How does a protein grip a surface crowded with both positive and negative charges? Water already serves those groups well, so each one that gets buried needs a suitable new partner. That is the problem at this site on a DUF3211 domain-containing protein from Acidianus, where acids and bases mingle with a few hydrophobic side chains.

Here is the target: MLIVDEIPIKLYGNEIKIFADPEFLLPNLLGGEMVKVDGKEFTAQIPMRGGGAMIAFGSIMVSSNSVTYFIDIAGYGKGKGGKIKLTLNSSIIRIEIDMKLPIEILNAGVIKGKVKDFKTKIEELLRQERIRRKL

Our starting binder is a nanobody: QVQLVESGGGLVQAGGSLRLSCAASRSIFRTYDMGWYRQAPGKQRELVADISRVGVLLYADSVKGRFTIARDNAKNTAYLQMNSLKPEDTAVYYCNAERYHPPPITLWGQGTQVTVSS

This is the structural model for those sequences.
């Protein structure tokens, strides 16, 4: 599935550091828990419909104004690769989600709902995070 | 028991260069953001440069183009290359390591003096 959305928001130039942190992004966008980080690699538990959790793992690539999370799901098959890309400028966060998951696990409606929730809370989350990170 | 130890400070003439090093006593660099802060007499400690564990760079406006932060995760060492030094760069420079989630942990070195004479 491919989901693209944009969030009009004022950014101050340091937010790429926040979004490049899986311990920030995965909980707040996907409901990720038990997030572990090792360099550019991560693992997390992502809640599923009907209970339980998927084990997600992957890596991060950062450019001058974007961050890409390459995500695989353990036990789902092989690394087909899903990705989440955030592109930042002074007035917009662009979110691109391209994931190939079975509908019974995670479908476009669920992901669109998670993005909508993220959009409603991200401005306050960033304000708090800039304070915590002294940005 | 992770310790951060700075080295490379000293006295230098204006326009000169210094390279600061910060060594960690344990392998932490893959999970921590590394940074340099400075504190001049009578002033608050301020961020100089930060490099995240994924390579995101941040610099104070006052040092952009003159200072370069780098990290070598294999050697558990962060560096601050300081070029075109000015008297206003005179301060104690502190190495910093941050992990924000969970649990959040902040580590500081003891500081190294940099003095820039005119």

Numbering runs sequentially along each chain and follows no antibody scheme. All the structures are computed, and every change in binding is a model's estimate of interface quality, with nothing measured.

At the start, the binder's Asp33 in CDR1 and Asp50 in CDR2 form salt bridges with target Lys17. Its Arg30 and Arg53 meet target acids, while Tyr100 and His101 in CDR3 reach the helix carrying target Arg132. We compare each candidate with the reference, the best design so far, beginning with this one.

We first change binder Asp33 to Asn, and the candidate is predicted to bind far worse. Asparagine keeps roughly the same shape but lacks the charge that pairs with target Lys17. No reliable binding arrangement emerges, so we can only infer that this charge matters.

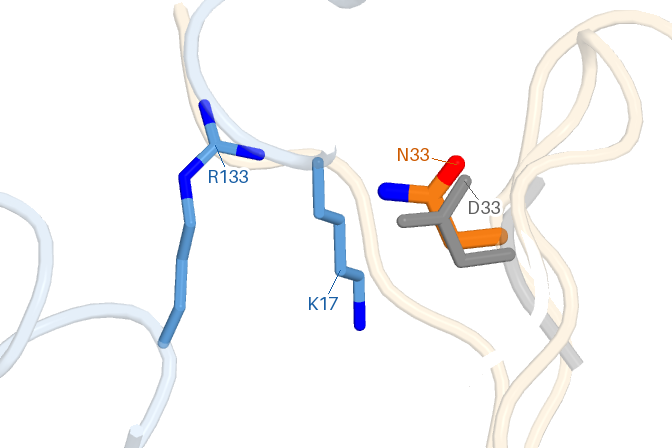
Asp33 to Asn beside target Lys17 and Arg133, with the old side chain gray, the new one orange and target residues blue. In every panel, a dashed line is a polar contact in that particular model; a bond that most other predictions lack is treated as absent in the text.

Next come Arg53 to His and His101 to Asp. Predicted binding is much worse. In the reference, Arg53 of CDR2 bridges to target Asp21 and Glu23, and His101 lies against that same glutamate. The new complex is uncertain, but removing a positive charge and adding a negative one plausibly suits this acidic patch poorly.

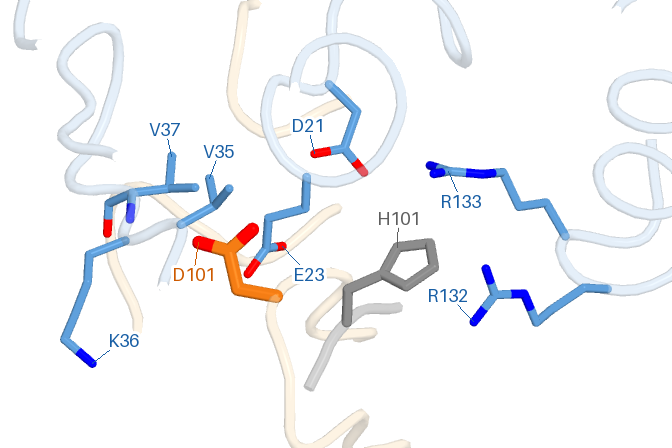
His101 to Asp, laid onto the reference pose, near target Asp21, Glu23 and Arg132.

With Arg30 to Lys and Tyr100 to Phe, the nanobody is predicted to bind worse. Arg30 had paired with target Asp38, and Tyr100 had hydrogen-bonded to target Lys17. Lysine keeps the charge, whereas phenylalanine drops the hydroxyl, but without a trustworthy structure or separate substitutions we cannot assign the loss.

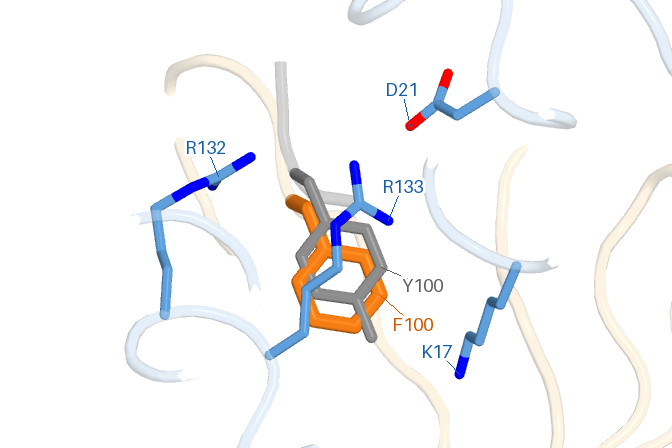
Tyr100 to Phe among target Lys17, Asp21, Arg132 and Arg133.

Pairing Tyr100 to Leu with His101 to Tyr also worsens predicted binding. Both original residues hydrogen-bond to target Arg132, and the ring at 100 rests against target Lys17 and Arg133. Leucine may fill that space poorly, though where this candidate sits is unclear.

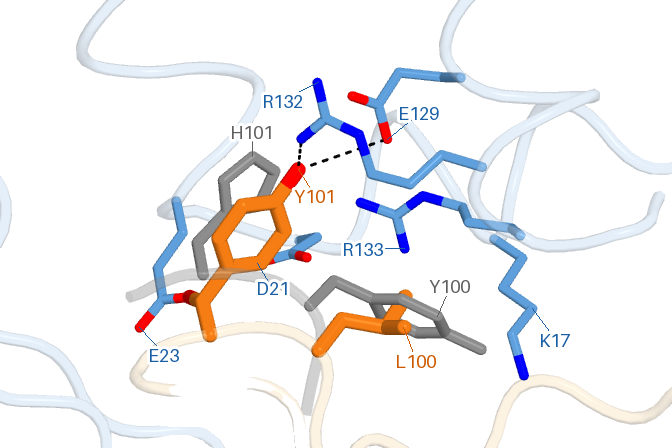
Tyr100 to Leu and His101 to Tyr, with target Lys17, Glu23, Glu129 and Arg132.

Now take His101 to Tyr with Pro104 to Ile, both in CDR3. This candidate is predicted to bind better. Tyr101 keeps histidine's contact with target Glu23, spreads onto Asp21 and Phe24, and hydrogen-bonds to Glu129. Binder Ile104 just grazes target Arg132, where proline made no lasting contact. The larger ring and its hydroxyl offer a likely explanation, although neither substitution is isolated and binder Tyr100 loses its hydrogen bond to target Lys17. We carry both forward as the new reference.

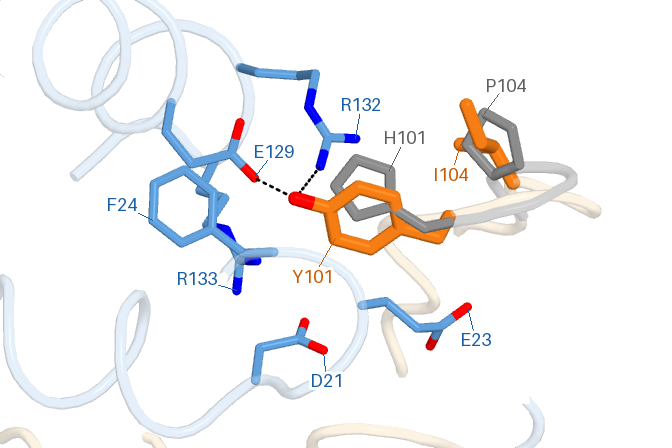
His101 to Tyr and Pro104 to Ile, with target Asp21, Glu23, Phe24, Glu129 and Arg132.

Further along CDR3, Ile105 to Val and Thr106 to Gln give better predicted binding. Neither old residue steadily engages the target, nor does the valine, and Gln106 only brushes target Lys134. Such sparse contacts do not explain the gain. Both substitutions join the reference.

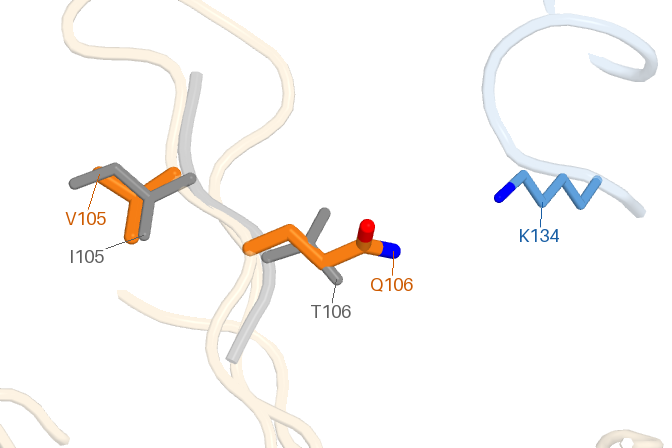
Ile105 to Val and Thr106 to Gln, with target Lys134.

What about Tyr100 to Glu with Tyr101 to Lys? The prediction is far worse binding. The nanobody docks differently, with the new residues merely skimming target Gly39 and Asp38. Flexible charged chains apparently cannot replace the broad packing of the two rings, even on so charged a surface.

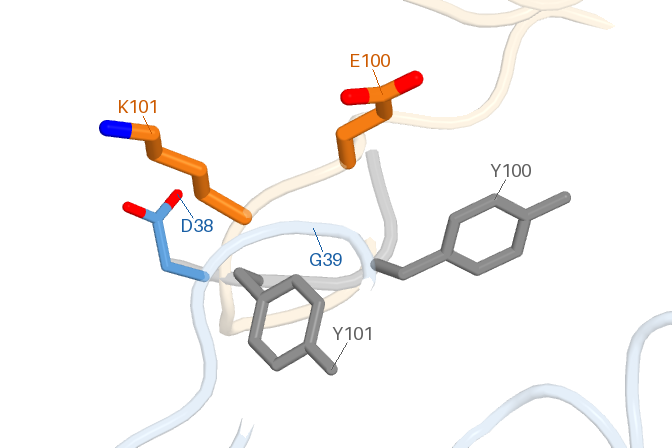
Tyr100 to Glu and Tyr101 to Lys near target Asp38 and Gly39, with the old binder laid onto the new pose.

A candidate combining Tyr100 to Leu and Pro103 to Arg is predicted to bind much worse. Leucine retains the backbone hydrogen bond to target Arg132 and the contact with Arg133, but no longer lies against Lys17. Binder position 103, in CDR3, has no stable partner before or after. A salt bridge that the reference makes from binder Arg99 to target Glu23 also disappears.

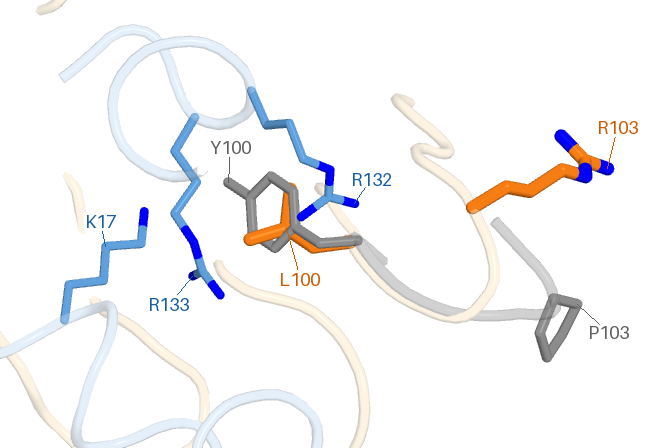
Tyr100 to Leu and Pro103 to Arg, with target Lys17, Arg132 and Arg133.

In CDR2, Val54 to Arg and Leu58 to Gly leave predicted binding far worse. Val54 had rested on target Lys40, and Leu58 on target Asn14 and Lys17. The model finds no convincing placement. Arginine could be too bulky or repelled by the lysine, while glycine removes a packing side chain altogether.

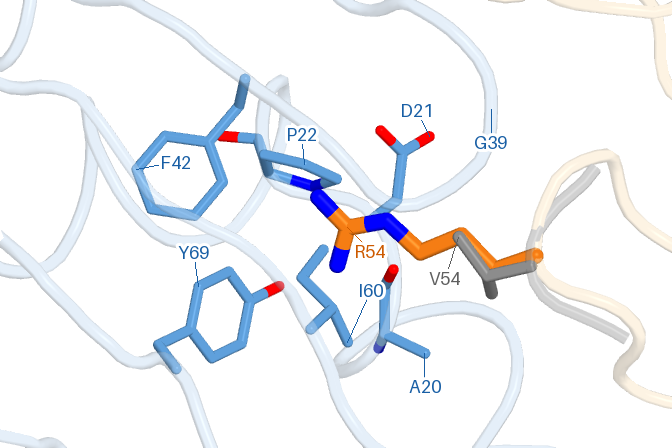
Val54 to Arg, laid onto the reference pose, near target Ala20, Pro22, Phe42 and Ile60.

Tyr100 to Thr, on its own, is predicted to bind far worse. The resulting geometry is unreliable, but this time the loss belongs to one position. A short, branched side chain presumably cannot span target Lys17 and Arg133 as the ring does, even though it has a hydroxyl.

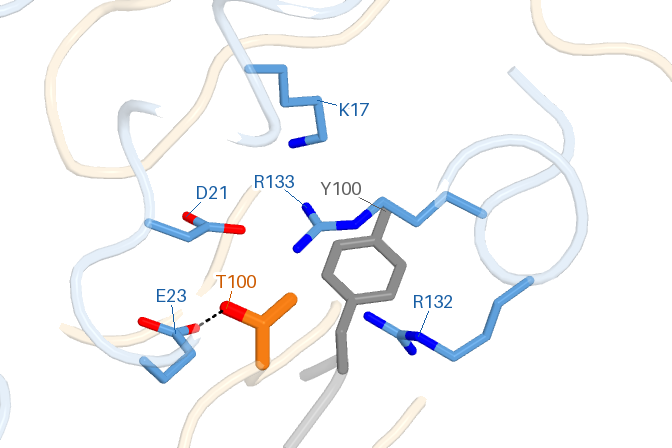
Tyr100 to Thr, with target Lys17, Arg132 and Arg133.

Back in CDR1, Arg30 to Asn leaves predicted binding about the same. A hydrogen bond replaces the salt bridge to target Asp38, and the backbone-to-backbone bond with target Gly39 survives. A neutral polar partner therefore seems sufficient here. The reference keeps Arg30.

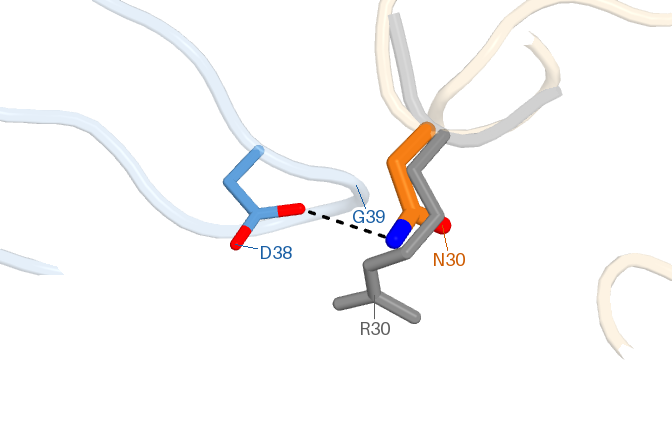
Arg30 to Asn beside target Asp38 and Gly39.

When we change Tyr100 to Asn, expected binding becomes much worse. Asparagine hydrogen-bonds to target Asp21 and Arg132 and touches Glu23, but abandons the packing against Lys17 and Arg133. Binder Tyr101 also loses target Phe24 and Glu129, and binder Asp33 comes close to the like-charged target Asp21. New polar contacts apparently fail to repay that disruption.

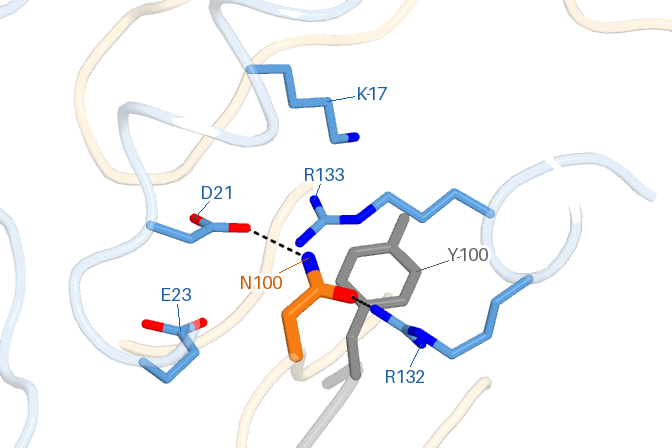
Tyr100 to Asn among target Lys17, Asp21, Glu23, Arg132 and Arg133.

Arg30 to Gly together with Val54 to Arg is predicted to bind far worse. The nanobody shifts to another pose, and neither position holds on to the target, whose loop at Asp38 to Lys40 they previously met. Both candidates containing Arg54 fare badly, which casts suspicion on it, but each also introduces a glycine.

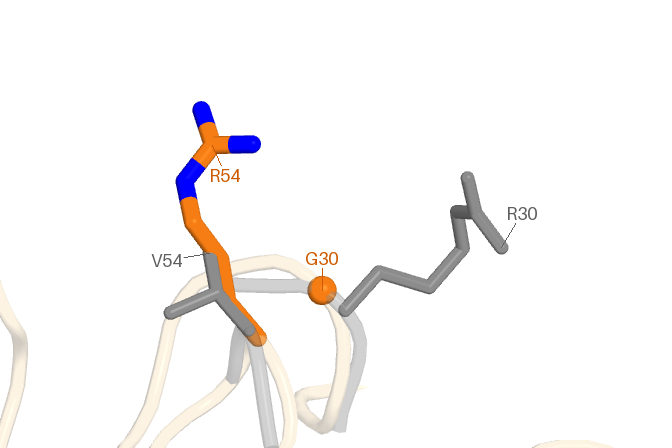
Arg30 to Gly and Val54 to Arg, with the old binder laid onto the new pose.

Now consider Pro103 to Arg alone. It is predicted to bind better and becomes the reference. Like proline, the arginine has no steady target partner, yet binder Tyr100 regains its hydrogen bond to target Lys17, and binder Ile104 settles against target Arg132. Replacing a rigid proline may let the loop adjust. This also points to Leu100 as the liability in the earlier pairing, especially since binder Arg99 loses its salt bridge in both cases.

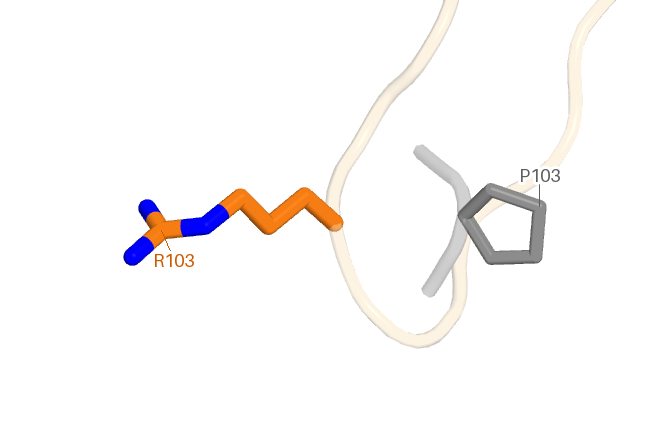
Pro103 to Arg, with the old binder laid onto the new pose.

For Arg53 to Ser with Tyr100 to Glu, modelled binding is far worse. The reference's Arg53 pairs with target Asp21 and hydrogen-bonds to the backbone of Gly39. In the candidate's altered pose, Ser53 only just reaches target Lys116, and Glu100 has no consistent contact. Losing either that salt bridge or the aromatic ring could contribute.

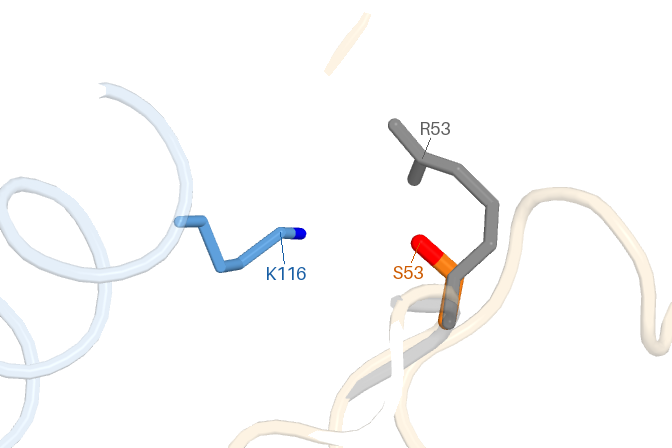
Arg53 to Ser near target Lys116, with the old binder laid onto the new pose.

Leu58 to Arg and Tyr100 to Leu produce a candidate expected to bind much worse. Position 58 trades contact with target Asn14 for Leu135 and puts a positive charge near target Lys17. Leu100 meanwhile gives up both packing and hydrogen bonding to that lysine, so each substitution plausibly makes its surroundings less favorable.

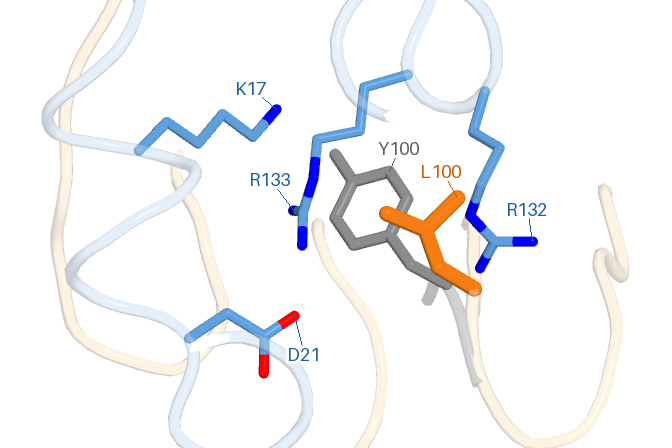
Tyr100 to Leu, with target Lys17, Asp21, Arg132 and Arg133.

With Val56 to Leu in CDR2 and Tyr101 to Asn, the prediction is far worse binding. Leu56 still meets target Ile16 and Lys17 but loses Val62. Asn101 retains only target Glu23, giving up Asp21, Phe24 and the hydrogen bonds to Glu129 and Arg132. The small amide probably lacks the reach, although the leucine may share responsibility.

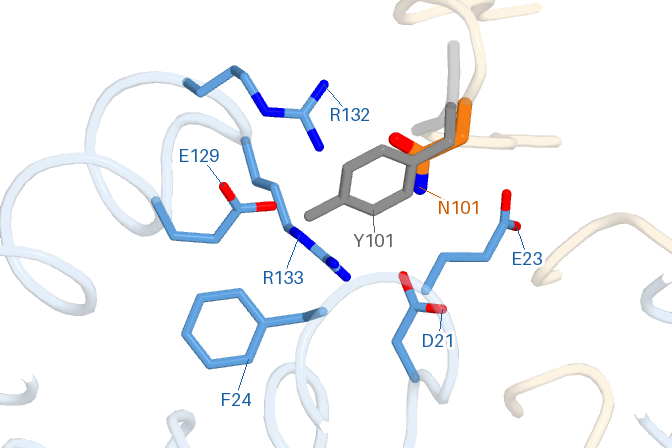
Tyr101 to Asn, with target Asp21, Glu23, Phe24, Glu129 and Arg132.

The best design overall therefore carries His101 to Tyr, Pro103 to Arg, Pro104 to Ile, Ile105 to Val and Thr106 to Gln. It is predicted to bind far better than the start, with a confidently modelled interface.

Here is its sequence: QVQLVESGGGLVQAGGSLRLSCAASRSIFRTYDMGWYRQAPGKQRELVADISRVGVLLYADSVKGRFTIARDNAKNTAYLQMNSLKPEDTAVYYCNAERYYPRIVQLWGQGTQVTVSS

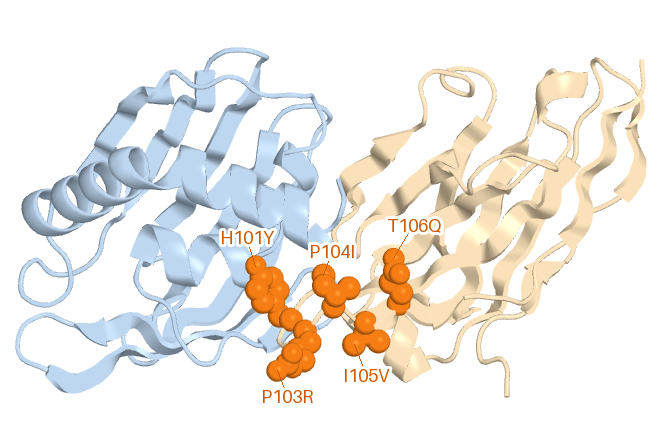
The whole final complex, with the target pale blue, the binder pale orange and side chains that differ from the start as orange spheres.

So what does this target want? The predictions favor surrounding its Lys17 with acids at binder positions 33 and 50 and a tyrosine at 100, whose ring also meets target Arg133. They favor a second tyrosine at 101, long enough to reach target Phe24 and Glu129. In CDR2, the preferred designs keep Arg53 opposite target Asp21, with aliphatic side chains at 54, 56 and 58, although these were only changed in pairs. Binder position 30 accepts arginine or asparagine, and substitutions from 103 to 106 can help despite little direct contact.

The predictions argue against neutralizing binder Asp33, replacing either tyrosine with something small or charged, or bringing arginine in beside the target's lysines. On this charged surface, they reward matched charges supported by broad aromatic packing.